# Mutating a minibinder against a Lentzea SMI1/KNR4 protein

A phenylalanine, set among aspartates in a loop, stood out in the largely polar binding site of the target, an SMI1/KNR4 family (SUKH-1) protein from Lentzea. A 65-residue minibinder met this site with two helices and the loop between them. All structures and binding outcomes described here were computed, not measured.

Target sequence: MNWSGVAAWVREHAPALHAAFLPPSGIEIGGVPPDLAAWWREFDGVDRAVLGDESPLLPLSWHPLDVVSALRRRTRADRLPIAADCFDDADLLFVDLHDGSVVTEETGREWDRVTAMLDHVLRMFERNDDPVYRLLRYEDGHINWDTRPTLTRGSHAVQ

Starting binder: SEEEKIEGKIRAAEIARELAKEILRRNGIDVDDDDDIIVKRSKNELIKLFIQNFLLKILLKIFLA

The predicted pose of the binder on its target:
Amino acid sequence: MNWSGVAAWVREHAPALHAAFLPPSGIEIGGVPPDLAAWWREFDGVDRAVLGDESPLLPLSWHPLDVVSALRRRTRADRLPIAADCFDDADLLFVDLHDGSVVTEETGREWDRVTAMLDHVLRMFERNDDPVYRLLRYEDGHINWDTRPTLTRGSHAVQ
Amino acid sequence: SEEEKIEGKIRAAEIARELAKEILRRNGIDVDDDDDIIVKRSKNELIKLFIQNFLLKILLKIFLA
Repeated sequence: MNWSGVAAWVREHAPALHAAFLPPSGIEIGGVPPDLAAWWREFDGVDRAVLGDESPLLPLSWHPLDVVSALRRRTRADRLPIAADCFDDADLLFVDLHDGSVVTEETGREWDRVTAMLDHVLRMFERNDDPVYRLLRYEDGHINWDTRPTLTRGSHAVQ
Repeated sequence: SEEEKIEGKIRAAEIARELAKEILRRNGIDVDDDDDIIVKRSKNELIKLFIQNFLLKILLKIFLA
């Protein structure tokens, strides 16, 4: 669904990140939410050997894991890891297998579903208008995620 | 609620951004408050992002707990 839009944008505007995309693994995992399964049919995370700590695809700092790494890192039956923090590889993003939500241990639900996460990323690529985060694009084909600068008093929307 | 989460994220992000800039400023490094989405990568801005994002994760645990 929204992955094709995300991938097309990355191919055109962030080729250094695109170069790290891994093709689908062909591995099917039972008992996963349909949207995560569909995503893994299109994409097998990023090659960290190519990318290092740069260009996290998911805001603010998450590198999607390949399926083999996700399975290796799984420690609980009720969730699957789907990404690791580029600054702290032990810090994981999960999909909760009961409701399909995308969660962390520290902050709870980040997105309602994988499709909502991909919609958010695509909206940021197209509009860069999130109240919390902004996308940074670099001339060398990398990206990053940043916070928004503090608005001046005269341009701040109250509510 | 969704709105409370977003508000907490905004506050945490504002604090993390300003603290990261203050830490760098105290070390003689001034990072511009630029809102452009196509930027030139600089070492100082990348260091700011690292510090900021580290602080943000801590603050999110506090504000969204």

Each mutant was made from the incumbent, the best binder up to that point.

## K61→R

The binder received K61→R, and the predicted outcome was no change in binding. Arginine still lay against target E106 and added a salt bridge to it, but binder K9 lost its bridge to target E110, perhaps cancelling the gain. The starting design remained the incumbent.

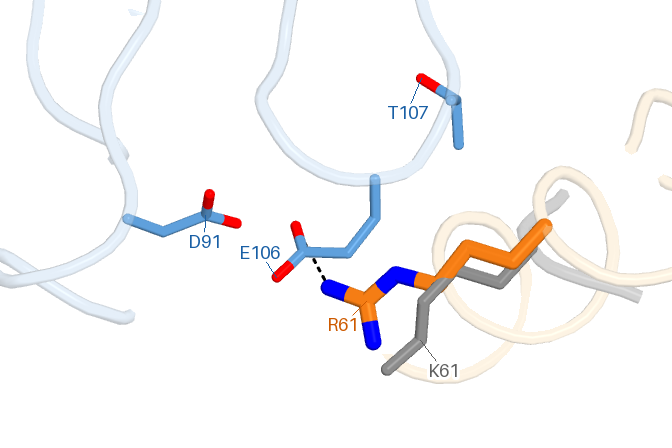
K61→R beside target D91, E106 and T107, with the old side chain gray, the new one orange and target residues blue. Only one of the repeated predictions is pictured each time, with dashes for its possible hydrogen bonds; the discussion ignores those that don't recur across predictions.

## V39→I and L46→H

Together, V39→I and L46→H improved predicted affinity, and both were carried forward. In the loop, isoleucine kept the backbone hydrogen bond to target R137, added another to E139 and reached L136. In the second helix, leucine had only grazed the target, whereas histidine hydrogen-bonded to D53 and rested against F87. A polar ring plausibly suits this mix of acid and aromatic, although neither mutation was tested alone.

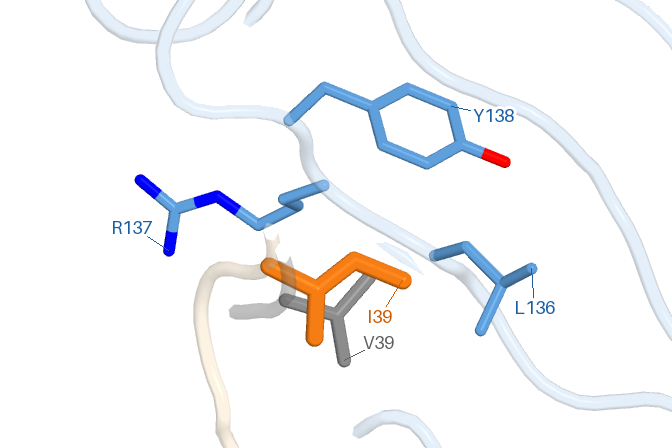
V39→I with target L136, R137 and Y138.

## Q52→N and L60→G

Q52→N with L60→G was predicted to be highly detrimental relative to the incumbent. Glutamine had hydrogen-bonded to target D146 and T147, but asparagine, one methylene shorter, reached only T147. Glycine gave up most of leucine's contact with target T107 and may also have destabilized the helix.

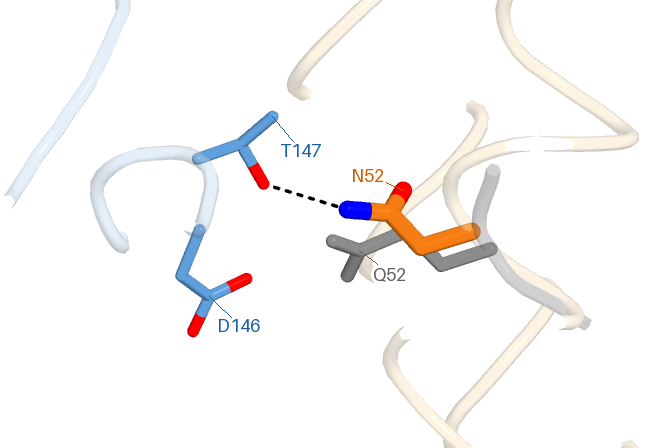
Q52→N with target D146 and T147.

## R17→W

With R17→W in place, modelled binding was far weaker than the incumbent's. From the first helix, arginine had formed a salt bridge with target D146 and hydrogen bonds to the side chain and backbone of T147. Tryptophan retained only the packing against target R148 and P149, suggesting that bulk could not replace those polar contacts.

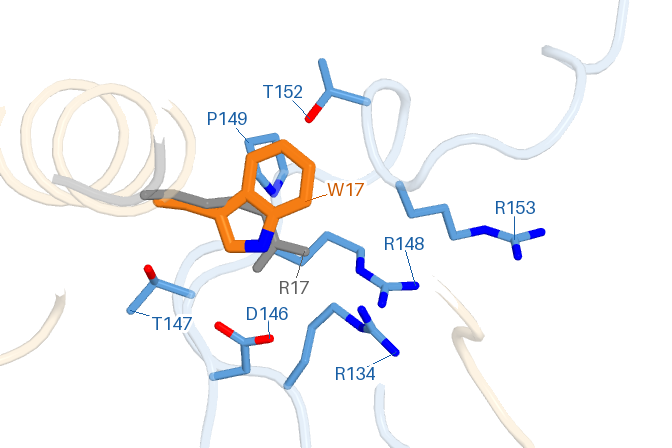
R17→W among target R134, D146, T147, R148 and P149.

## K5→Q and K61→Y

K5→Q and K61→Y left computed binding level with the incumbent, and neither was kept. Glutamine lost lysine's hydrogen bond to the backbone of target R109, while tyrosine made fuller contact with target E106. Either these positions near the binder's termini mattered little or the effects offset each other.

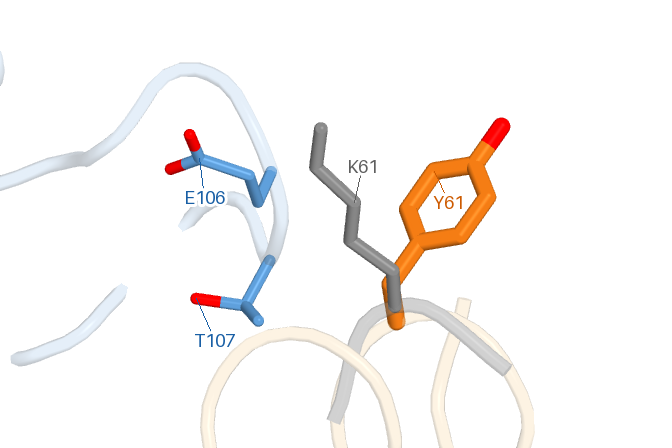
K61→Y beside target E106 and T107.

## A13→R and R41→Q

The mutant carrying A13→R and R41→Q was expected to bind much less avidly than the incumbent. Binder R41, in the loop, had paired with target E54 and D140 while lying against Y138 and H142; glutamine merely brushed Y138. The new arginine at 13 reached target V132, but its helix neighbours K5, K9 and I10 lost contacts. Both the missing charge and crowding along the helix may have contributed.

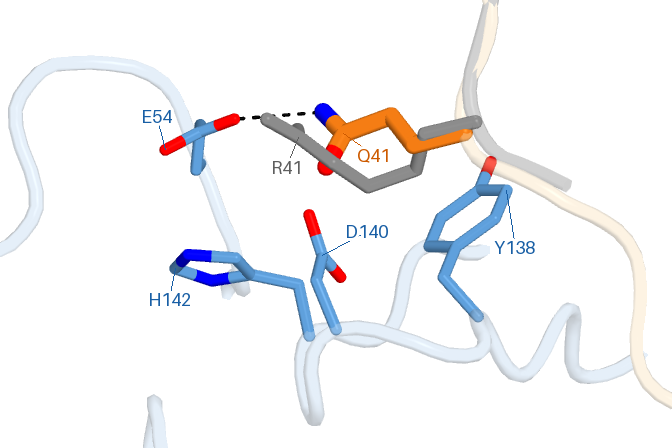
R41→Q with target E54, Y138, D140 and H142.

## R17→H and E45→W

R17→H and E45→W were introduced together, and the outcome was a steep decline in predicted binding. Histidine preserved the hydrogen bonds to target T147 but not the salt bridge to D146. Tryptophan removed a negative charge near that aspartate and met target L136, while binder H46 lost contact with target F87. The cost could not be assigned to either mutation alone.

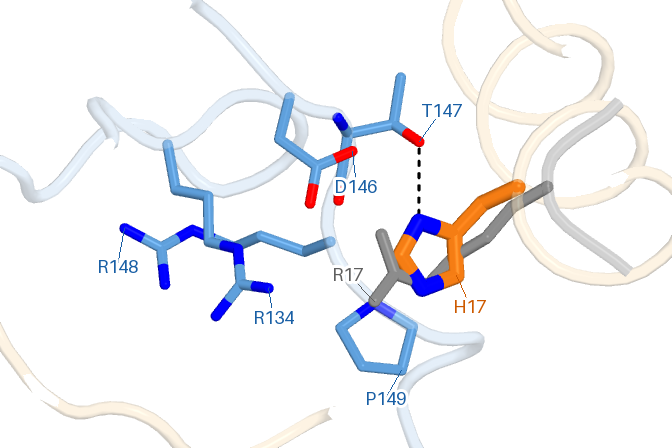
R17→H among target R134, D146, T147, R148 and P149.

## E45→R

E45→R improved predicted affinity, and this mutant became the incumbent. The glutamate, in the second helix, had sat close to the similarly charged target D146. Arginine formed no steady salt bridge and itself lay near a like charge, target R134, so direct contacts explained the gain only partly. A positive charge probably better suited a neighbourhood containing target E54, D140 and D146.

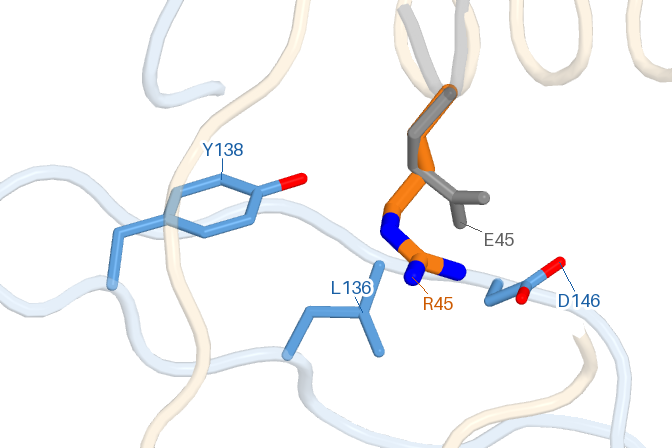
E45→R with target L136, Y138 and D146.

## K5→R and I37→T

Relative to the new incumbent, K5→R with I37→T was computed to be detrimental to binding. Arginine kept the hydrogen bond to the backbone of target R109 and added one to that of T107. In the loop, threonine only skimmed target R137, as isoleucine had. These contacts did not account for the decline.

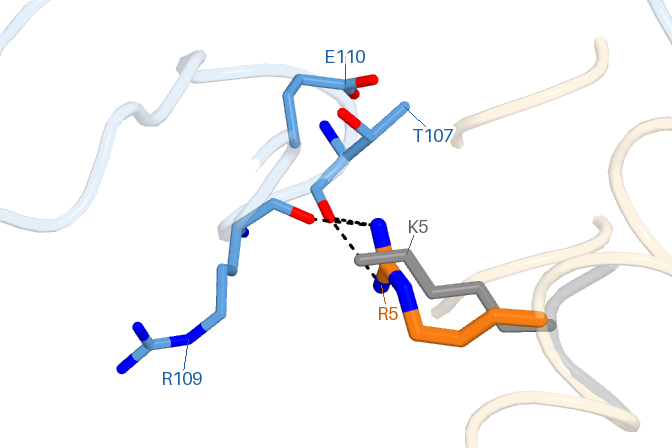
K5→R beside target T107, R109 and E110.

## D36→N and R45→F

With D36→N and R45→F in place, predicted binding was weaker than the incumbent's. Loop position 36 had no lasting contact with the target in either form. Phenylalanine settled against target L136, but the result was consistent with position 45 preferring positive charge to hydrophobic packing, although an indirect effect of D36→N remained possible.

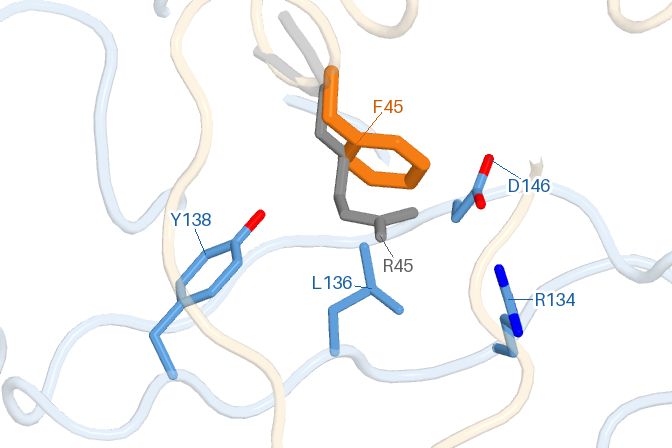
R45→F with target R134, L136, Y138 and D146.

## E14→Q and D33→Y

E14→Q and D33→Y sent modelled binding sharply down from the incumbent. The first mutation removed a hydrogen bond to target T150, and the second a contact with P149. Binder R45 gained salt bridges to target E54 and D140, but binder I39 lost its backbone bond to target E139, suggesting that the loop had shifted unfavorably.

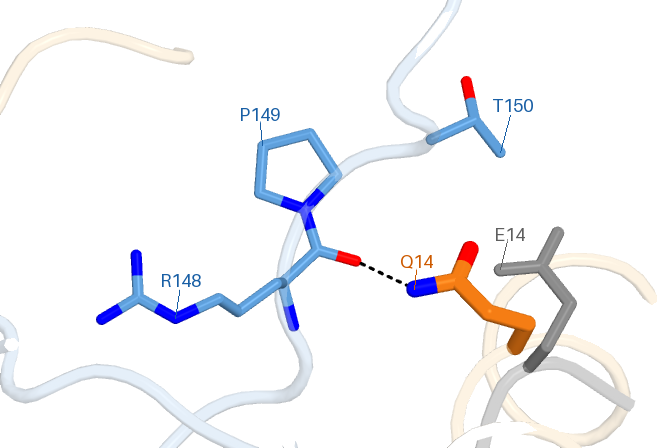
E14→Q near target R148, P149 and T150.

## Q52→L

The Q52→L mutant was predicted to bind far less avidly than the incumbent. Leucine, similar in size to glutamine, still fitted against target D146 and T147 but could hydrogen-bond to neither. This single mutation pointed to a need for the amide's hydrogen bonds, in keeping with the earlier mutant bearing the shorter asparagine.

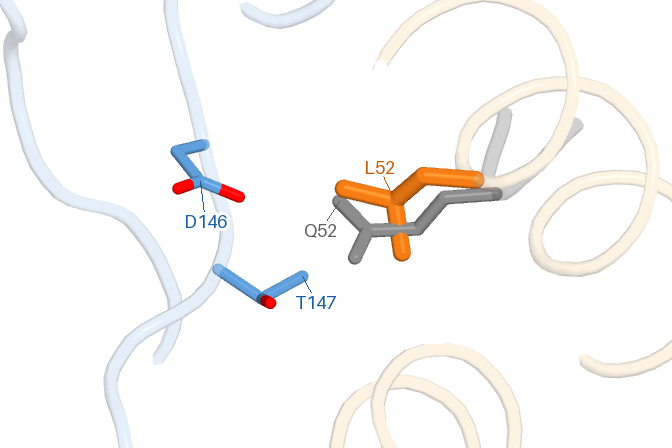
Q52→L with target D146 and T147.

## K5→R and F50→K

When K5→R and F50→K were made together, computed binding was essentially unchanged, and the incumbent stood. Arginine again bonded to the backbone of target T107 and R109. Lysine took over phenylalanine's contact with target F87, presumably through its methylene chain. Because K5→R was tolerated here, I37→T became the likelier cause of the earlier decline, though neither was isolated.

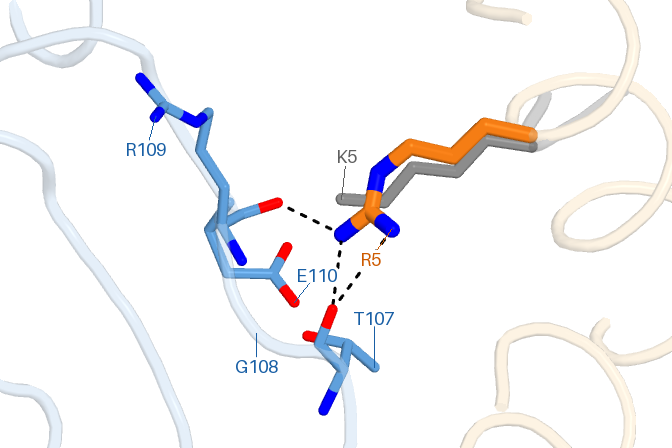
K5→R beside target T107, G108, R109 and E110.

## I6→M and D35→V

The combination of I6→M and D35→V weakened predicted affinity. Methionine made firmer contact with target P131 than isoleucine had, although binder K9 came away from target V132. Valine abolished the loop's salt bridge to target R134, a loss that may have outweighed the added packing.

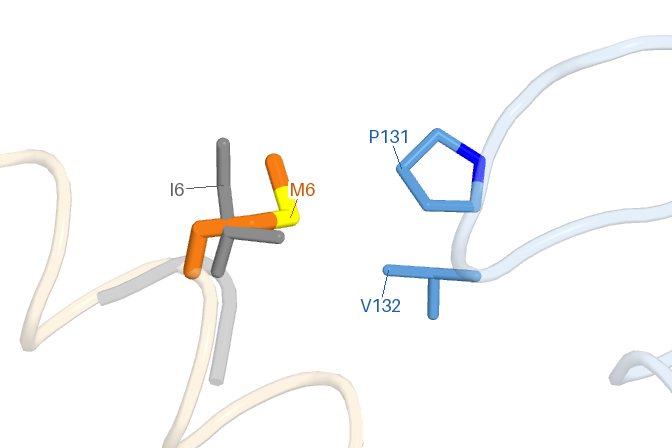
I6→M with target P131 and V132.

## K40→Y and L60→D

K40→Y with L60→D was expected to be strongly detrimental to binding. Loop position 40 stayed at the fringe of target Y138 and E139, but binder D34 and I38 lost contacts. Aspartate, like glycine before it, largely forfeited leucine's packing against target T107. Both mutants lacking L60 thus fared much worse, which implicated the leucine, though each carried a second mutation.

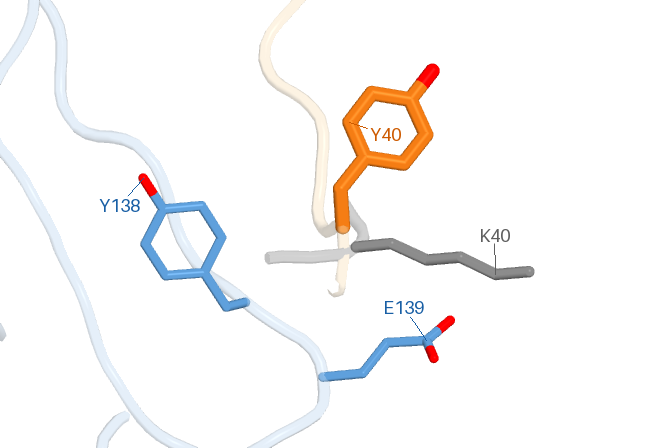
K40→Y near target Y138 and E139.

## K48→F

With K48→F in place, modelled binding was weaker than the incumbent's. Lysine had reached from the second helix to form a salt bridge with target D146, which phenylalanine scarcely contacted. Binder I39 also lost its backbone bond to target R137. New bridges from binder R45 to target E54 and D140 apparently did not compensate.

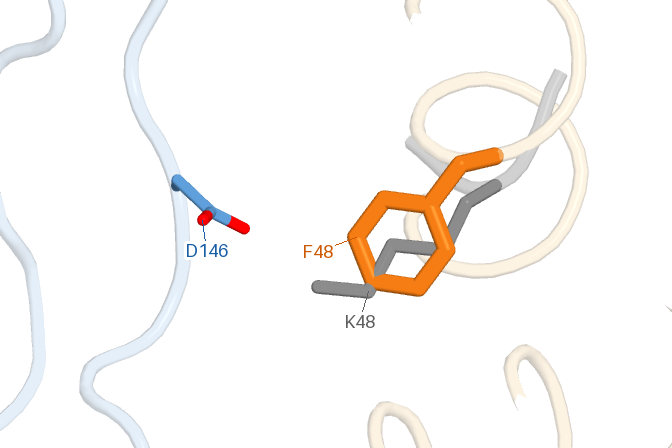
K48→F beside target D146.

## The resulting binder and the target's preferences

The best design combined V39→I, E45→R and L46→H. It was predicted to bind far better than the starting design, with a confidently modelled interface.

Final binder: SEEEKIEGKIRAAEIARELAKEILRRNGIDVDDDDDIIIKRSKNRHIKLFIQNFLLKILLKIFLA

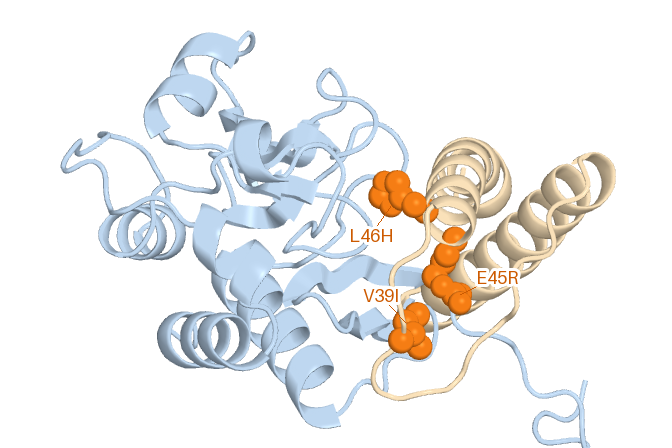
The final complex, with the target pale blue, the binder pale orange and side chains that differ from the start as orange spheres.

The predictions favored polar side chains of sufficient reach around the target stretch from D146 to P149. Single mutations supported glutamine at binder position 52, lysine at 48 and arginine at 17, although in the final model that arginine bonded to the backbone of target R148 and no longer to D146. Position 45 did better with arginine than with glutamate.

Paired mutations suggested further preferences with less certainty. In the binder loop, these were an acid at 35 facing target R134, isoleucine at 39 with its backbone paired to target R137 and E139, and arginine at 41 between target E54 and D140. In the second helix, they were histidine at 46 against target D53 and F87, and leucine at 60 against target T107. Binder E14 and D33 were best left as they were, whereas positions 5, 50 and 61 appeared tolerant. Above all, the predictions argued against trading the salt bridges and hydrogen bonds around target D146 and T147 for hydrophobic bulk.